Scientist: The target is a bacterial adenine phosphoribosyltransferase, an enzyme of purine salvage. The site is made mostly of loops, with some strand and helix, and the binder is an 80-residue minibinder.

Target sequence: MIMSKETLIKSIREIPDFPIPGILFYDVTTLFKDPWCLQELSNIMFEMYKDKGITKVVGIESRGFIMGPILATRLNAGFIPIRKPGKLPAEVIEESYDKEYGTDTVQIHKDALDENDVVLLHDDLLATGGTMKAACELVKKLKPKKVYVNFIIELKDLNGKSVFGDDVEVESVLTL

Starting binder: GPLTDAEKVALLRRLNREAAQRPFEDPGFDTDDSEAMYPIFMQIVRLVFGPNVSPARIAEFRAMWRAIVEEARKAWEASQ

Predicted starting complex, target first:
């Protein structure tokens, strides 16, 4: 477990001076293209949630759609997408949050889940936590029993976990 | 000599514009994801202003950053 997380971190492609000089970019797609990395992520995430009674995994567009369905099948849960406006057909509900020059909005199908569900929200990266916080508020409108939040990667110095309340258990596979 | 605050803001704007254009040249990168772009933004802020920028100033700079990214996205889409 500890050695495999170290190996996963080393497998992340680091690109110096991208997009401009002085910036270090982390390309995490190497975790998905390598079959050992992909399977090990799946195994670690499964072990985190196998005993939590998860009935729905909710992935945020678009990188939450990579590991989200994989985890849903491992957990014998359904997979539900959260998408930007205009992309889901049929009746949706939405959540918006304000920022300096606009809003971010996320949508879920109105019938995606209900009070019988235990939900695992998933995305690949925790930076500010703003998008996932909005996703949590959106899912809570459908009144599930419990909400868990998972990320593949947490950027710890950005303190994104601080935006979540004590009613949501937030975990990350890797910390950078 | 050392940059004034106004000169640092101008530099931040230029660097943000340059940074916002580069990811569109790599089709494996999703610039619509604010969580993915925010670490780039924070590194640029730290390059120009150092590590100790107030949350209020970061919020102001984030608003400028998001506007620049949206402008770059629209320009890229129009060129496809």

Colleague: All structures and outcomes here come from computational prediction, and none is measured.

Scientist: What does Leu47Asp, in the binder's second helix, do?

Colleague: It is predicted to bind far worse than the starting design, which remains the running best. Leu47 only grazes the target's Pro21 and Gly22, and the mutant cannot be placed reliably. Such light contact does not explain the loss, though a charge may be costly here, or aspartate may weaken the helix.

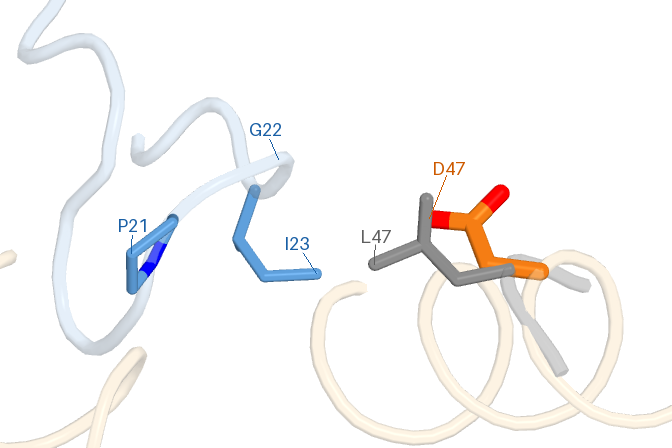
Leu47Asp laid onto the earlier pose near target Pro21, Gly22 and Ile23, with the old side chain gray, the new one orange and target residues blue. Dashes in these pictures mark polar contacts in a single prediction; a bond that most other predictions lack is treated as absent in the text.

Scientist: What about Glu35His, in the same helix?

Colleague: Predicted binding is far worse, so Glu35 stays. The glutamate lies against the target's Ala127 and Thr128, hydrogen bonding to the backbone of Ala127, Thr128 and Gly129 and to the Thr128 side chain. Backbone NH groups in a loop can cradle an anion, a role histidine probably cannot fill. The mutant has no dependable pose.

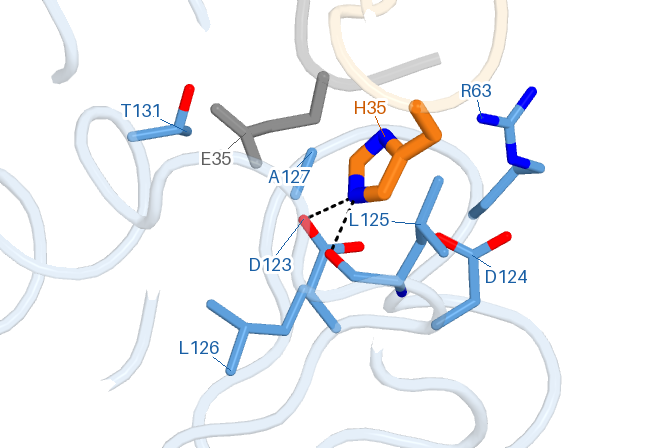
Glu35His, with target residues including Arg63, Asp124 and Ala127.

Scientist: And Ile40Thr, further along that helix?

Colleague: This mutant is predicted to bind far worse and is dropped. Ile40 rests against the target's Pro19 and Phe25. Threonine is smaller and more polar, so it probably covers those nonpolar rings poorly, although its own contacts are too uncertain to describe.

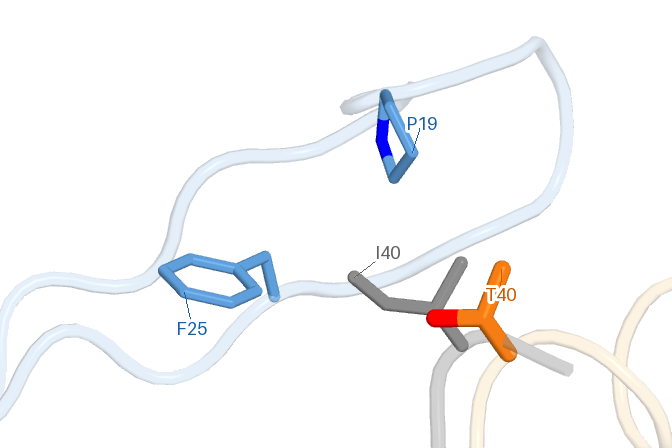
Ile40Thr beside target Pro19 and Phe25.

Scientist: How does Ala19Phe, in the first helix, fare?

Colleague: It is predicted to bind worse, so alanine is kept. Ala19 just brushes the target's Pro19 and Ile20, while phenylalanine presses against Pro19. Elsewhere, binder Thr31 gains a backbone hydrogen bond to target Tyr101 and binder Trp65 meets target Glu100, but binder Phe29 leaves target Phe25. The bulky ring may shift how the binder sits.

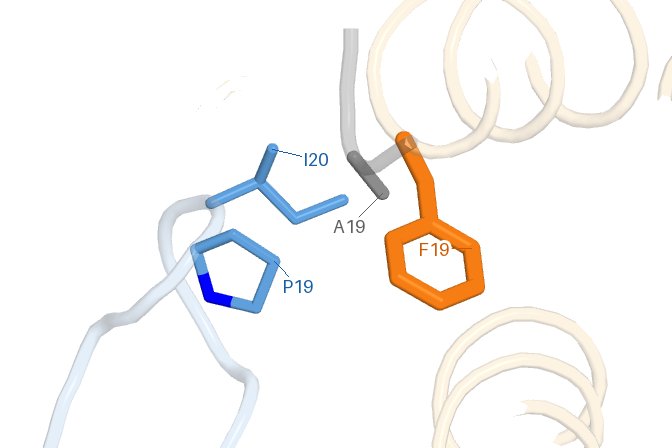
Ala19Phe beside target Pro19 and Ile20.

Scientist: What happens with Glu35Gln, in the second helix?

Colleague: The prediction is far worse binding, and the running best is unchanged. No trustworthy arrangement replaces the glutamate's hold on the target loop from Ala127 to Gly129. Glutamine has nearly the same shape and can still hydrogen bond, which suggests that the negative charge itself matters.

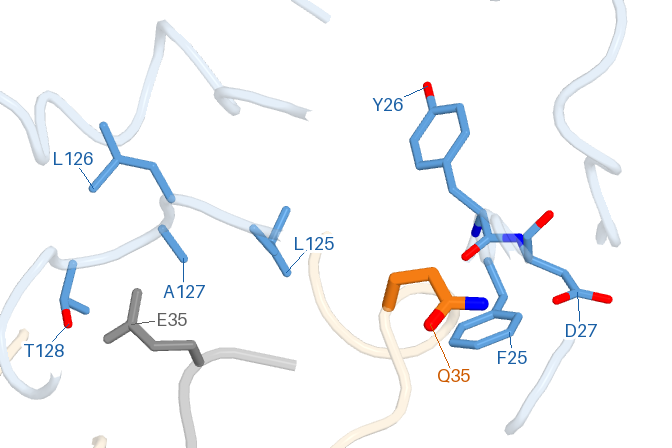
Glu35Gln laid onto the earlier pose, with target residues including Leu126, Ala127 and Thr128.

Scientist: And Glu35Tyr?

Colleague: It too is predicted to bind far worse and is discarded. Its position on the target is uncertain. A neutral hydroxyl on a rigid ring presumably cannot accept the cluster of hydrogen bonds that the carboxylate does.

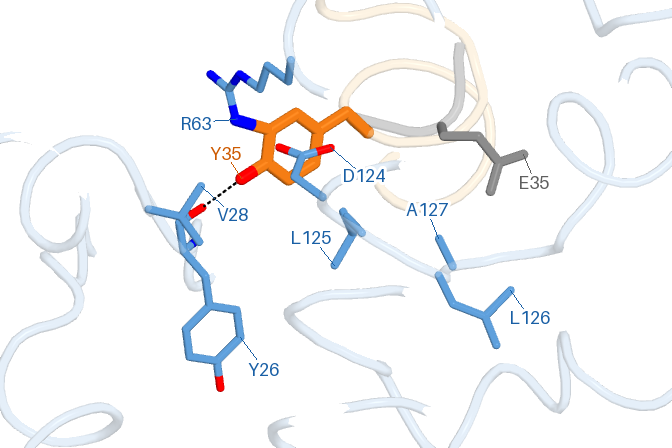
Glu35Tyr, with target residues including Tyr26, Arg63 and Ala127.

Scientist: What does Tyr38Phe, a turn further along, do?

Colleague: Binding is predicted to be worse, so tyrosine stays. Tyr38 contacts the target's Ala127, Thr128 and Leu158, and phenylalanine loses Ala127. Binder Phe24 gains contact with target Phe18 and Phe25, but binder Asp32 loses its salt bridge to target Lys84, and binder Asp26 nears the like-charged target Asp27. The hydroxyl shows no hydrogen bond to the target, so the cost may lie in these wider shifts.

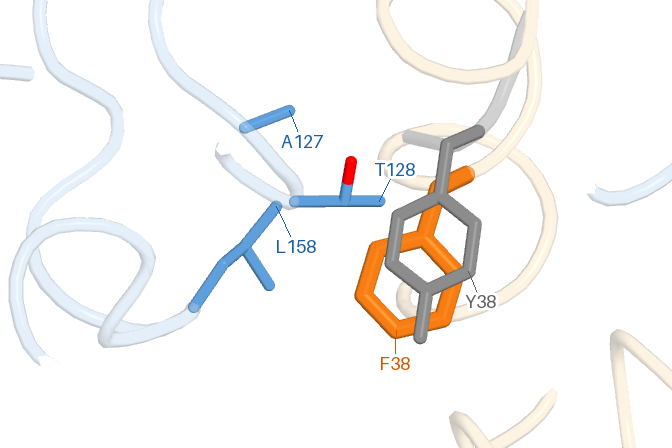
Tyr38Phe beside target Ala127, Thr128 and Leu158.

Scientist: How about Glu35Trp?

Colleague: That mutant is predicted to bind far worse, and Glu35 is retained. No reliable complex emerges to compare with the glutamate's hydrogen-bond network. Bulk may contribute, but since glutamine also fares badly, the missing carboxylate is the simplest explanation for all four replacements.

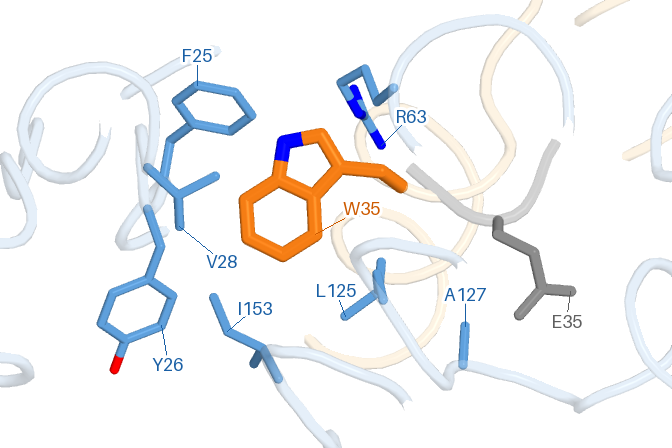
Glu35Trp, with target residues including Phe25, Leu125 and Ala127.

Scientist: What comes of Ala19Ile, in the first helix?

Colleague: It is predicted to bind worse, though with some doubt, and is not carried forward. Isoleucine turns alanine's light touch on target Pro19 and Ile20 into fuller contact. The contacts do not explain a loss, but as with phenylalanine, added bulk brings no evident benefit.

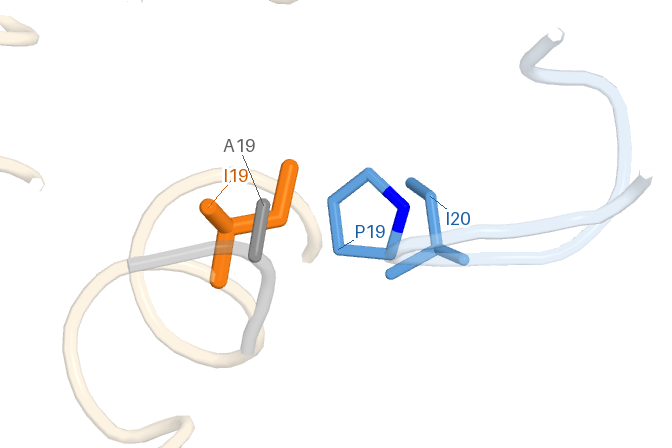
Ala19Ile beside target Pro19 and Ile20.

Scientist: And Ala36Tyr, in the second helix?

Colleague: This mutant is predicted to bind better and becomes the running best. Alanine scarcely reaches the target's Arg63 and Leu125. Tyrosine fits against both, as well as Phe25 and Asp124, and hydrogen bonds to Asp124. The ring seems to fill spare room while its hydroxyl finds a polar partner. Elsewhere, binder Asp30 gains a salt bridge to target Arg63, binder Asp32 a backbone hydrogen bond to target Tyr101, and binder Ser34 a contact with target Glu100.

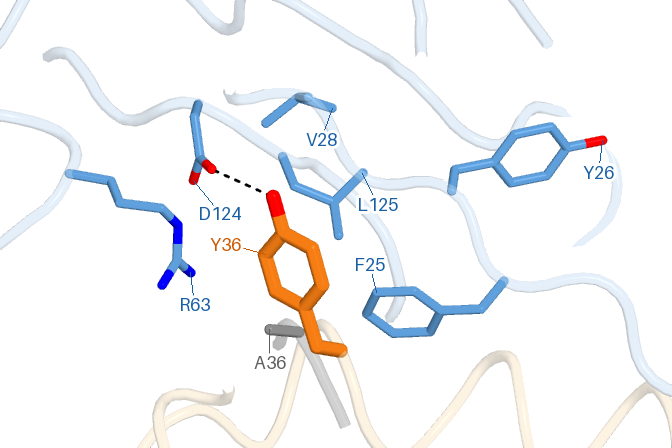
Ala36Tyr, with target residues including Phe25, Arg63, Asp124 and Leu125.

Scientist: With Tyr36 in place, what does Glu18Leu in the first helix do?

Colleague: It is predicted to bind far worse than the running best and is dropped. Glu18 only skims the target's Ile20, and the leucine mutant has no convincing placement. That faint contact cannot account for so large an effect.

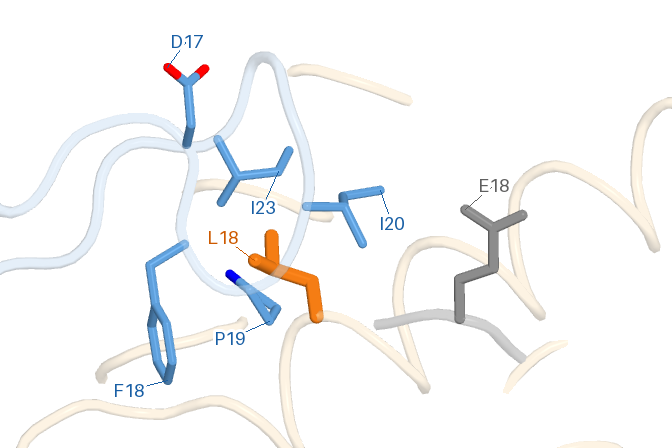
Glu18Leu laid onto the earlier pose, with target residues including Phe18, Pro19 and Ile20.

Scientist: What about Tyr36Pro?

Colleague: Far worse binding is predicted, so Tyr36 stays. The mutant's pose is unresolved, but proline can neither match the ring's reach nor hydrogen bond to target Asp124. It also lacks a backbone NH and may distort the second helix beside the binder's Glu35.

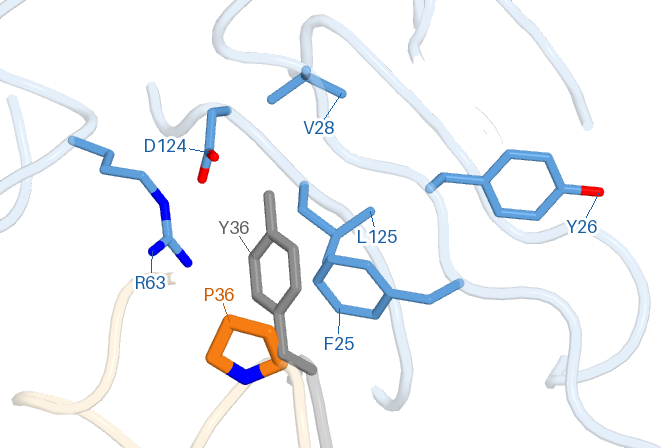
Tyr36Pro, with target residues including Phe25, Arg63 and Asp124.

Scientist: How does Pro23Leu, in the first helix, fare?

Colleague: It is predicted to bind far better, and joins Tyr36 in the running best. The binder's proline contacts target Pro19, whereas leucine covers both Phe18 and Pro19, plausibly a better fit to this nonpolar patch. Binder Arg22 and Glu35 gain hydrogen bonds to the backbone of target Pro19 and Gly130, respectively. The improvement comes despite losing the salt bridges from binder Asp30 and Arg46 to target Arg63 and Asp157, and the backbone hydrogen bond from binder Asp32 to target Tyr101.

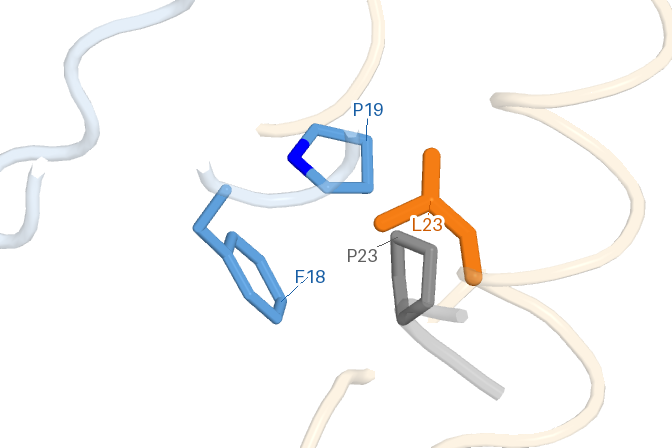
Pro23Leu beside target Phe18 and Pro19.

Scientist: And Arg62Tyr, in the third helix?

Colleague: Predicted binding is about the same, so the running best keeps arginine. Its salt bridge with target Glu100 gives way to a hydrogen bond and close contact from tyrosine. Binder Trp65 and Val69 gain packing against Glu100 while binder Tyr38 loses it, and binder Ser34 moves its hydrogen bond from that glutamate's backbone to its side chain. These exchanges may simply cancel.

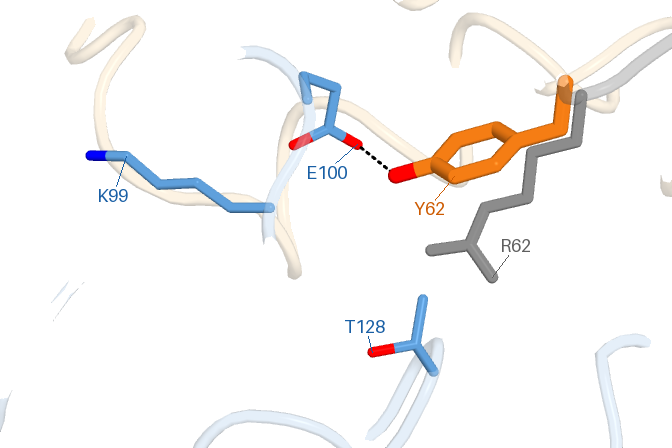
Arg62Tyr, with target Lys99, Glu100 and Thr128.

Scientist: What does Ile40Glu, in the second helix, do?

Colleague: The mutant is predicted to bind far worse and is set aside. In the running best, Ile40 sits against target Pro19, while with glutamate no credible pose appears. Together with the threonine result, this suggests that the position needs a hydrophobic side chain.

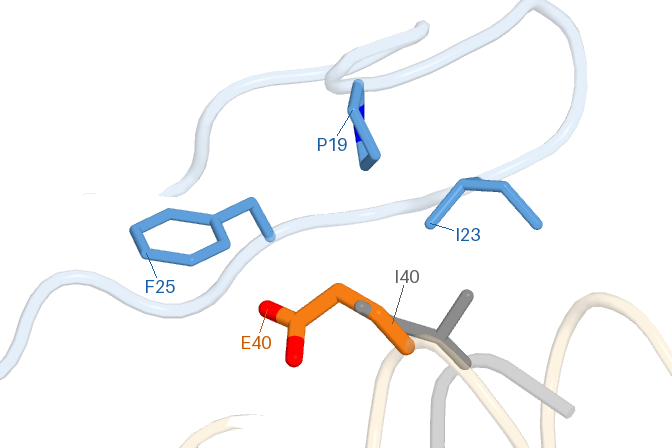
Ile40Glu, with target Pro19, Ile23 and Phe25.

Scientist: Which design is best overall?

Colleague: The one carrying Ala36Tyr and Pro23Leu. It is predicted to bind far better than the start, with a confidently modelled interface.

Final binder: GPLTDAEKVALLRRLNREAAQRLFEDPGFDTDDSEYMYPIFMQIVRLVFGPNVSPARIAEFRAMWRAIVEEARKAWEASQ

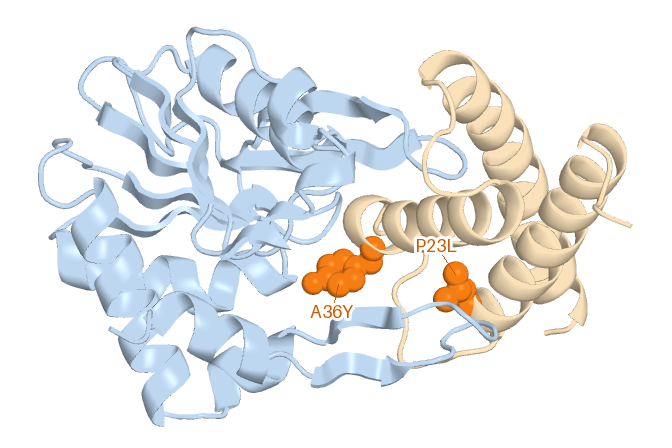
The whole final complex, with the target pale blue, the binder pale orange, and the Pro23Leu and Ala36Tyr side chains as orange spheres.

Scientist: So what does this target want from a binder?

Colleague: The predictions favor a glutamate at binder position 35, hydrogen bonded to the target backbone from Ala127 to Gly130. Beside it they favor a tyrosine at 36 that reaches target Asp124, and at 38 they prefer tyrosine to phenylalanine. The target's nonpolar patch around Phe18 and Pro19 appears to call for hydrophobic partners, here the binder's Leu23 and Ile40. Binder position 62 accepts either arginine or tyrosine opposite target Glu100.

In the binder, the predictions disfavor neutral or aromatic replacements at 35, proline at 36, polar or charged side chains at 40, and probably extra bulk at 19. They also argue against aspartate at 47 and leucine at 18, so a residue with little target contact is not necessarily free to change.